A binder for this site on the OmpA family protein of an unclassified Cupriavidus had to recognize two kinds of surface at once. A set of strands exposed hydrophobic side chains among polar and backbone groups, and beside them a loop carried an isoleucine between two aspartates. The chemical problem was to cover the nonpolar parts without leaving the polar ones stripped of water and unpaired.

The target sequence was: MGAGIALLCILAYFLYRQHNDNQALVREVEQLSARVLSEQASMDQRMARLLAPEIASGTTSLGKTGDRVFLLFSSDSGFAANSAVIKPQLARQLDQLGTVLDDTDGLVTVIGHADASLGAYNGEAVNLALSQARAMAVGRYLQEKGAAGGRITVLGRGSADPIADNGTETGRALNRRIEIVIDRSRRDAAPATSGGPPTRADTSHRR

The starting binder, a nanobody of 112 residues, was: EVQLVESGGGLVQAGGSLRLSCVASGINSNLDSIAWYRQPPGNERDWVATIRRGMLFYADSVKGRFTVSRDNAKNTLYLQMNSLEPEDTATYYCWDYDRKIWGQGTLVTVSS

The two are predicted to dock like this:
């Protein structure tokens, strides 16, 4: 049998092996994608159950877009006027959220929002400071309860991002809120520990 | 360029219903953060409702009577207005919070 035929068989075998390996990787990615989507749907359902009274009363709102889950908490229910001290009602909601965040790998962003009712030009500096302080308080609370670990980012937006009219009290009350964004679309969680033994990724529920 | 175009306004009797449409066009024309406003004749614009990330918010004056919904296939936001009262007479506008643009408005007249 000629040496040229043997080399062609070896090459064909190698290409066959590479094709099969690529297909196996595609299937693995598809399966991992399906598991991530299932976990997010379960997280949505768990949050809705845990926060059902507050959602029904309108002091908390839950939404999602793609891989992101959004929670809005009323600042009027969660803080005293001009304060970043967390009231018991908000603390209970954050405790419940913390049980869900332990089950997710997503990046968590806590965003403070204010209304635009303070009037004077310098009122926006107060809005920024208060909204930032409230976001920090919520972020620290979640970290102290062991939620999300180091995956929490905080920021204040002052009155820059209203969802309702600042010209009415109802609209201002809706604008006074803490927003928590849980974003599983971020791809940076893998290399911290996932590049090591890939089987350690089985503990990725921490992310 | 993104544009918002309202439609569906008209004359309706008190107690009646009307459905307004807000159509977005252009690149990145999703309707994630859109509000309905209305301007009664001779008055300032009043906030009516907001959709943000699937969350819905309503002014007290319309809660229970007005409903916002979205058709993603048509890239259209709807305002279903039920139990209309003469006080609901206004020009109704869409507002995009992210892009800071208004639609042209659609007039709703509610007769007694």
């Amino acid at each position: 049998m000629g040496a040229g035929i043997a080399l062609l068989c070896i090459l064909a075998y190698f290409l066959y092996r590479q094709h099969n390996d690529n297909q196996a990787l595609v299937r693995e990615v598809e399966q991992l994608s399906a598991r991530v989507l299932s976990e997010q749907a379960s997280m949505d359902q768990r949050m809705a159950r845990l926060l059902a009274p507050e959602i029904a009363s309108g002091t908390t709102s839950l939404g999602k877009t793609g891989d992101r889950v959004f929670l809005l908490f009323s600042s009027d229910s969660g803080f005293a006027a001009n304060s970043a001290v967390i009231k018991p009602q908000l603390a209970r909601q954050l405790d419940q959220l913390g049980t869900v965040l332990d089950d997710t790998d997503g990046l968590v962003t806590v965003i403070g929002h204010a209304d635009a009712s303070l009037g004077a030009y310098n009122g926006e500096a107060v809005n920024l400071a208060l909204s930032q302080a409230r976001a920090m308080a919520v972020g620290r609370y979640l970290q102290e309860k062991g939620a999300a670990g180091g995956r929490i980012t905080v920021l204040g937006r002052g009155s820059a991002d209203p969802i309702a009219d600042n010209g009415t009290e109802t609209g201002r009350a809706l604008n006074r809120r803490i927003e928590i964004v849980i974003d599983r679309s971020r791809r940076d969680a893998a290399p911290a520990t996932s590049g090591g033994p890939p089987t350690r990724a089985d503990t990725s529920h921490r992310r | 360029e993104v544009q918002l175009v309202e439609s569906g306004g008209g004359l309706v009797q008190a107690g009646g219903s009307l459905r307004l449409s807000c159509v977005a066009s252009g690149i990145n024309s999703n309707l994630d953060s859109i509000a309905w406003y209305r301007q009664p004749p001779g008055n300032e614009r009043d906030w009516v409702a907001t959709i943000r990330r699937g969350m819905l918010f309503y002014a007290d004056s319309v809660k229970g009577r007005f409903t916002v919904s979205r058709d993603n296939a048509k890239n259209t936001l709807y305002l279903q207005m039920n139990s209309l009262e003469p006080e609901d007479t206004a020009t109704y506008y869409c507002w995009d919070y992210d892009r800071k643009i208004w639609g042209q408005g659609t007039l709703v007249t509610v007769s007694s």

Every structure and binding verdict here came from computation, not experiment. Residues are numbered sequentially along each chain, not by an antibody scheme.

In the starting model, the binder's CDR2 spanned both surfaces: R53 and M55 lay on the strands, T50 and R52 met the loop, and F57 sat between them. Y97 of CDR3 and the framework residues Y37, W47 and D60 completed the interface. Each variant was compared with the template, meaning the best design so far, from which it was made.

F57Y added a hydroxyl to the CDR2 phenylalanine that rested against the target's S61, L72, I163 and L174. Binding was predicted to deteriorate relative to the template. The tyrosine kept all four partners, while the binder's R52 gained a hydrogen bond to the backbone of target P162 and its Y97 lost contact with that proline. The hydroxyl probably paid for entering a largely nonpolar patch without finding a partner.

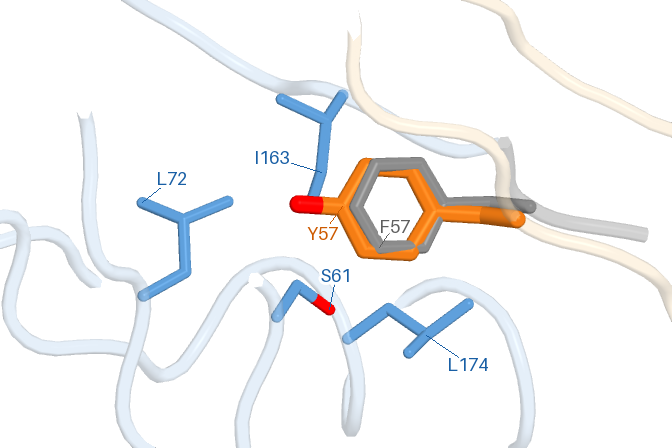
F57Y, with the old side chain in gray, the new one in orange, and target residues S61, L72, I163 and L174 in blue. Throughout, dashed lines are the polar contacts of just the one model drawn; the text follows the consensus of the predictions, so the two can differ.

Y97H replaced the CDR3 tyrosine that lay on the target's P162 and I163 and hydrogen-bonded to the I163 backbone. With this edit, the binder was expected to bind much as before, and the template was kept. The histidine only grazed P162, while the binder's R52 gained a hydrogen bond to that residue's backbone. Either the tyrosine's contacts were worth little, or the new bond offset their loss.

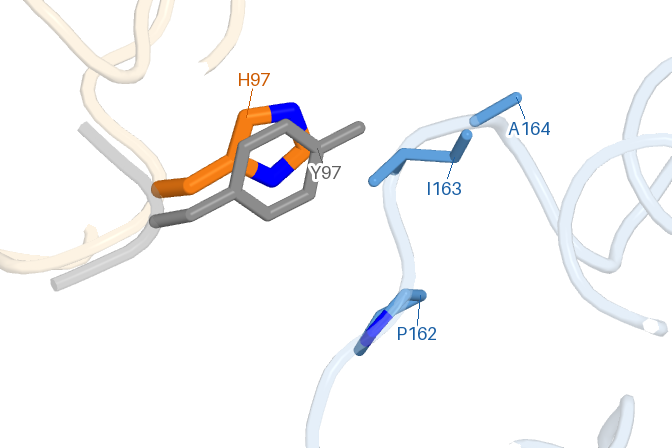
Y97H beside target residues P162, I163 and A164.

R53H changed a CDR2 arginine that leaned on the target's F70 and paired, backbone to backbone, with its K64. The predicted consequence was stronger binding, and this variant became the template. In a shifted pose, the histidine kept both interactions and also packed against and hydrogen-bonded to target T65. A compact polar ring probably suited the threonine better than a long, flexible cation did.

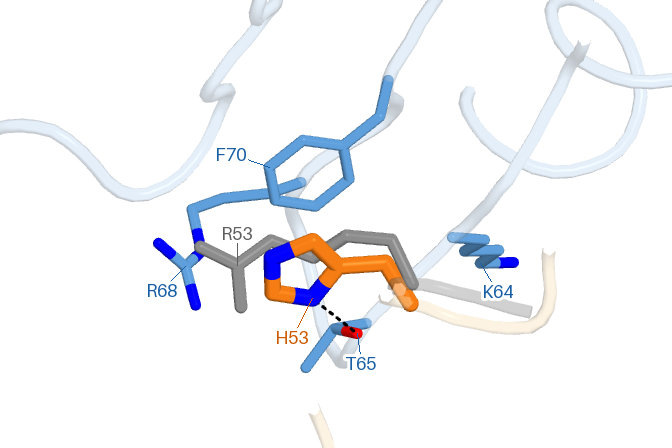
R53H with target residues K64, T65, R68 and F70, the old binder superimposed on the new pose.

M55Q put an amide in place of the CDR2 methionine that stretched across the target's S61, L62, G63 and L72. Its effect on binding was computed to be unfavorable. The glutamine hydrogen-bonded to both the backbone and side chain of S61 and kept the other contacts. However, the pose moved, and target T65 traded the binder's H53 for its D32. The new bonds apparently did not repay the cost of desolvating an amide and displacing the histidine.

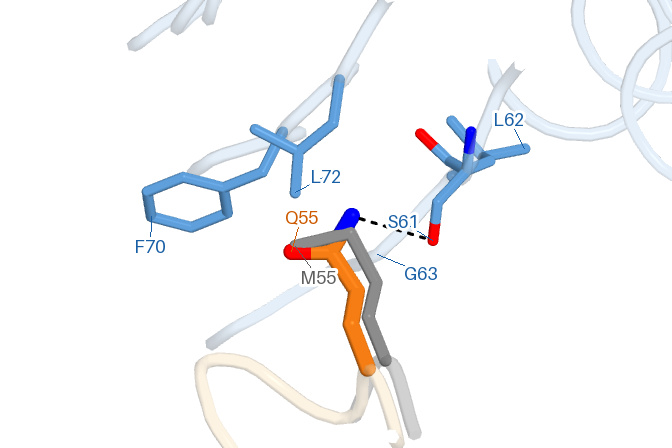
M55Q against target residues S61, L62, G63, F70 and L72.

M55W placed an indole on the same four strand residues that the methionine had covered. Predicted binding fell far below that of the template. The tryptophan left the target's G63 and reached its F70 and L71. As the binder moved, its H53 lost the hydrogen bonds to target K64 and T65, and its R52 switched salt bridges from target D161 to E179. The bulky ring seemed to have levered CDR2 out of register.

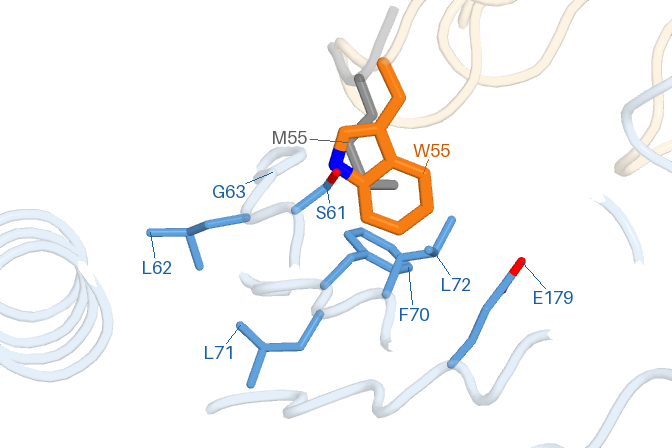
M55W with target residues S61, L62, G63, F70, L71, L72 and E179.

F57H substituted a smaller, polar ring for the phenyl group touching the target's S61, L72, I163 and L174. With it, the binder was predicted to hold the target less avidly. The histidine reached only I163 and L174, and the binder's H53 no longer packed against target T65. The position had stopped linking the strands to the loop, which probably accounted for the decline.

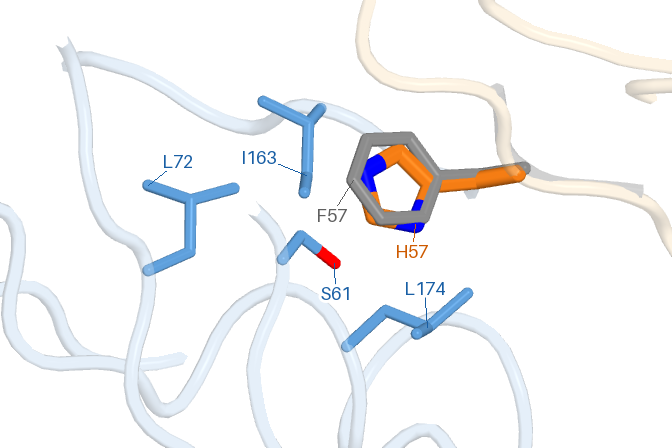
F57H among target residues S61, L72, I163 and L174.

D32P altered a CDR1 aspartate that only brushed the target's T65. The modelled consequence was weaker binding. The proline made no lasting contact with the target, and the pose shifted. So faint a lost contact hardly explained the result, but proline restricts the backbone and may have reshaped CDR1.

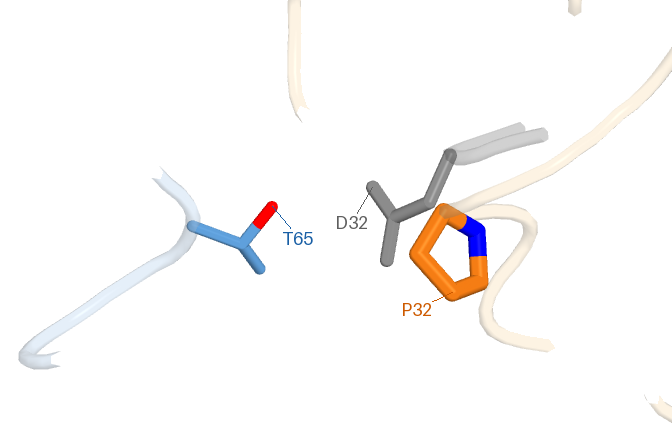
D32P near target residue T65.

D32E lengthened that aspartate, at the fringe of target T65, by one methylene. The computed verdict on binding was neutral, and the template kept D32. The glutamate reached far enough to rest against T65, but a small contact made by a flexible side chain was presumably worth little.

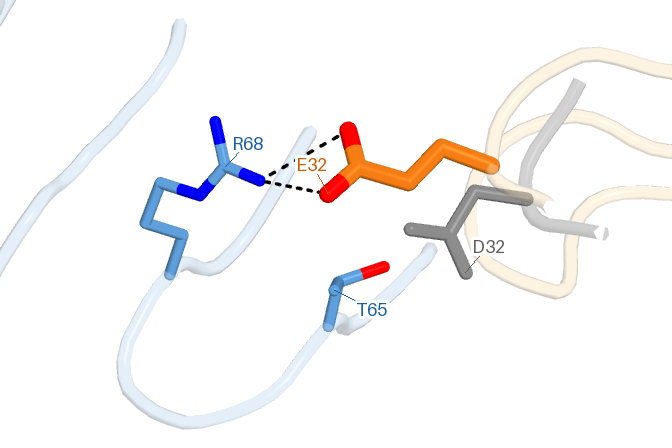
D32E near target residues T65 and R68.

F57R brought a positive charge to where the phenylalanine had met the target's S61, L72, I163 and L174. Binding was predicted to deteriorate sharply against the template. The complex could not be modelled with confidence, so no new contacts could be assigned. The cost of burying a guanidinium group among aliphatic side chains was a plausible cause.

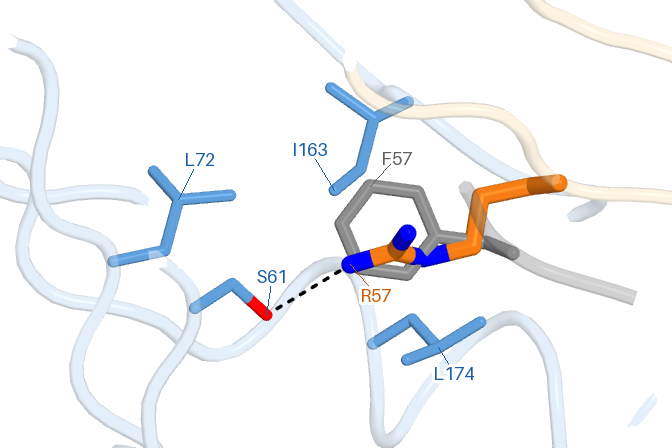
F57R with target residues S61, L72, I163 and L174.

H53M exchanged the histidine that hydrogen-bonded to the target's K64 and T65 and packed against T65 and F70. With methionine there, the binder was expected to bind far less avidly. The backbone bond and the packing survived, and target R68 was added, but the hydrogen bond to T65 vanished. The pose shifted, taking the binder's M55 off target G63. As with arginine, the result suggested that packing could not stand in for the histidine's shape and hydrogen bond.

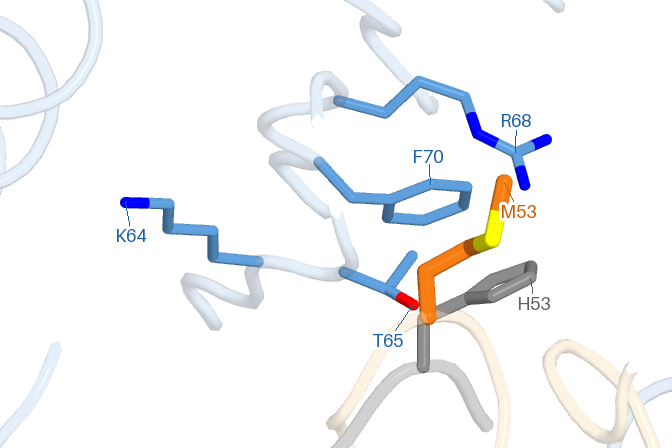
H53M beside target residues K64, T65, R68 and F70.

M55Y set a phenol where the methionine had lain over the target's S61, L62, G63 and L72. The predicted consequence was greatly weakened binding. The tyrosine held only S61, and in the altered pose the binder's H53 and F57 lost their packing against target T65 and S61, respectively. A new salt bridge from binder K100 to target D161 did not compensate. Like the indole, this rigid ring apparently could not follow the methionine's path across the strands.

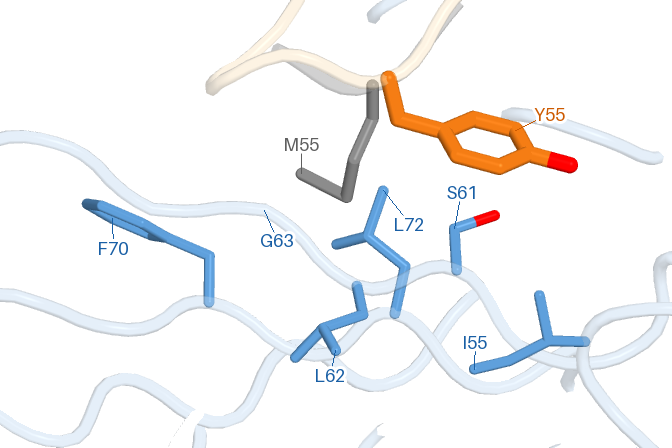
M55Y with target residues I55, S61, L62, G63, F70 and L72.

F57Q replaced the ring that joined the target's S61, L72, I163 and L174 with a neutral amide. The computed effect on binding was strongly unfavorable. The pose moved, and the glutamine touched L174 alone. Since no charge had been introduced, the loss of a broad nonpolar face was probably enough to undo this part of the interface.

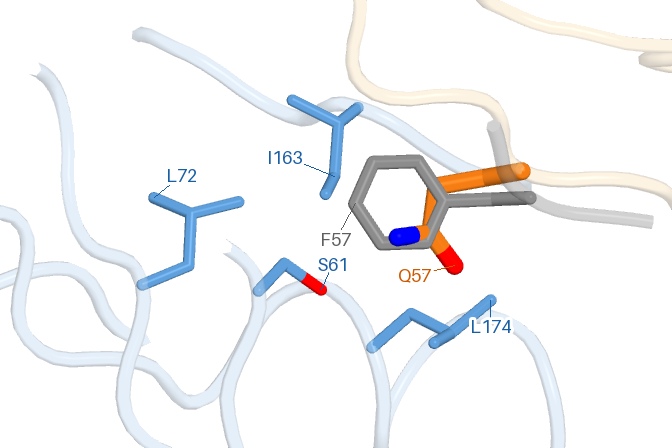
F57Q among target residues S61, L72, I163 and L174.

D32G removed the CDR1 side chain that skimmed the target's T65. Modelled binding declined relative to the template. The glycine had no stable contact, and the pose shifted. With glutamate tolerated and both proline and glycine disfavored, this position seemed to need a backbone neither locked nor unusually loose.

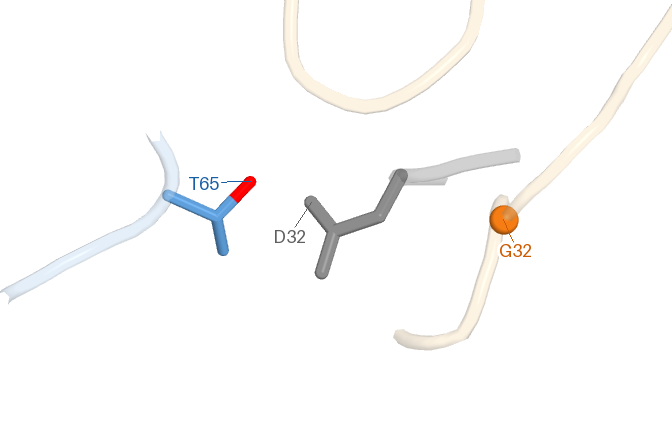
D32G near target residue T65.

M55L offered a branched hydrophobe of similar size in place of the methionine on the target's S61, L62, G63 and L72. With it, the binder was predicted to bind much less avidly. The leucine touched the same four residues, yet the pose shifted, parting binder H53 from target T65 and binder F57 from target S61. Hydrophobicity alone appeared insufficient. Over a glycine, a slender, unbranched chain may have allowed a close approach on which the neighboring contacts depended.

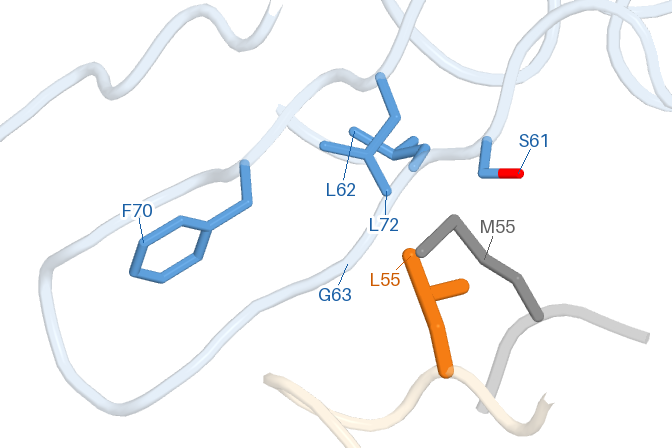
M55L against target residues S61, L62, G63, F70 and L72.

Y58P changed a CDR2 tyrosine in glancing contact with the target's T170. The predicted consequence was preserved binding, and the edit was not carried forward. The proline made no persistent contact, while at target T65 the binder's D32 gained a hydrogen bond and its H53 lost packing. The tyrosine ring had probably contributed little to recognition.

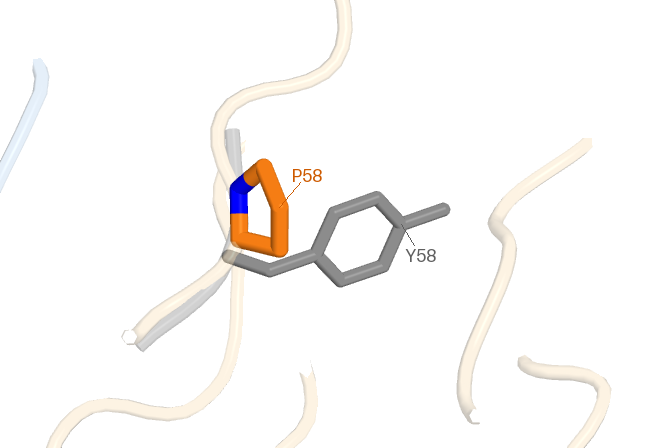
Y58P, with no target residue close enough to be drawn.

W95G removed the side chain of a CDR3 tryptophan that had no sustained contact with the target. The computed verdict on binding was strongly unfavorable. The glycine made no such contact either, but the pose changed: binder D60 lost its hold on target T170, and binder H53 its packing against target T65. The tryptophan may have supported the binding face from within the nanobody, although the interface contacts could not establish this.

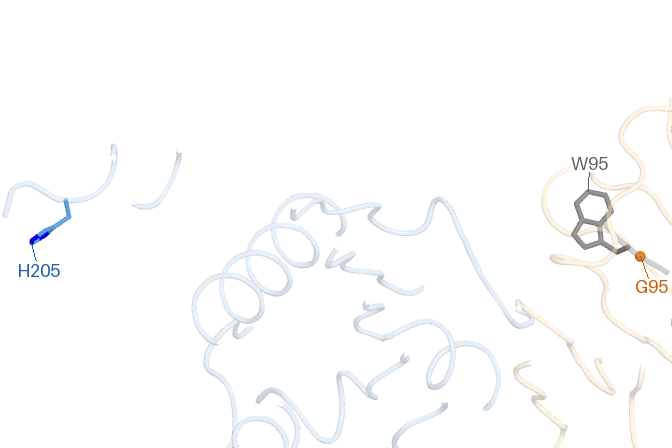
W95G with target residue H205.

Y97N put a short amide in place of the CDR3 tyrosine, which in this template lay against the target's I163 and hydrogen-bonded to its backbone. Binding was predicted to improve, and the variant became the template. The asparagine gave up I163 for a hydrogen bond to target D161, and the binder's R52 bonded to the backbone of target P162. That R52 bond had also appeared with F57Y and Y97H without a net gain, so the pairing of amide and carboxylate was the likelier explanation.

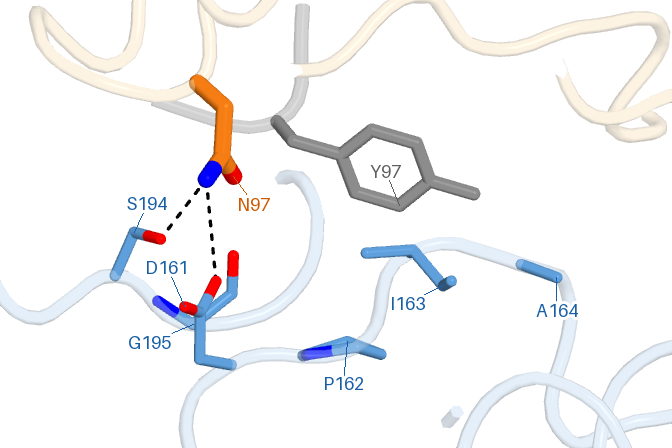
Y97N with target residues D161, P162, I163, A164, S194 and G195.

The best design was therefore R53H/Y97N, which had a confidently modelled interface and was predicted to bind far better than the starting nanobody.

Its sequence was: EVQLVESGGGLVQAGGSLRLSCVASGINSNLDSIAWYRQPPGNERDWVATIRHGMLFYADSVKGRFTVSRDNAKNTLYLQMNSLEPEDTATYYCWDNDRKIWGQGTLVTVSS

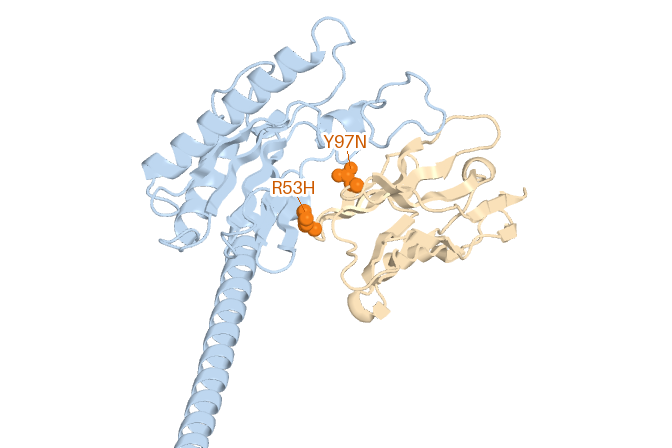
The whole final complex, with the target in pale blue, the binder in pale orange, and the side chains changed by R53H/Y97N as orange spheres.

Against the target's strands, the predictions favored three closely specified CDR2 side chains. Binder position 53 did best with a compact polar ring that hydrogen-bonded to target T65 while its backbone paired with K64. Position 55 called for slender, flexible methionine across the target's S61, L62, G63 and L72. Position 57 called for a plain phenyl ring linking the target's S61 and L72 to its I163 and L174.

Along the target's loop and helix, the favored design met D161 with an arginine at binder position 52 and a short amide at 97. It also kept binder T50 on target I163, W47 on A164, D165 and L174, and D60 on T170, although these three binder residues, like R52, were never varied. The predictions argued against polarity or charge at binder position 57, against branching, aromatic bulk or an amide at 55, and against glycine or proline at 32. They also favored keeping the binder's W95, a reminder that a residue could matter without steadily touching the target.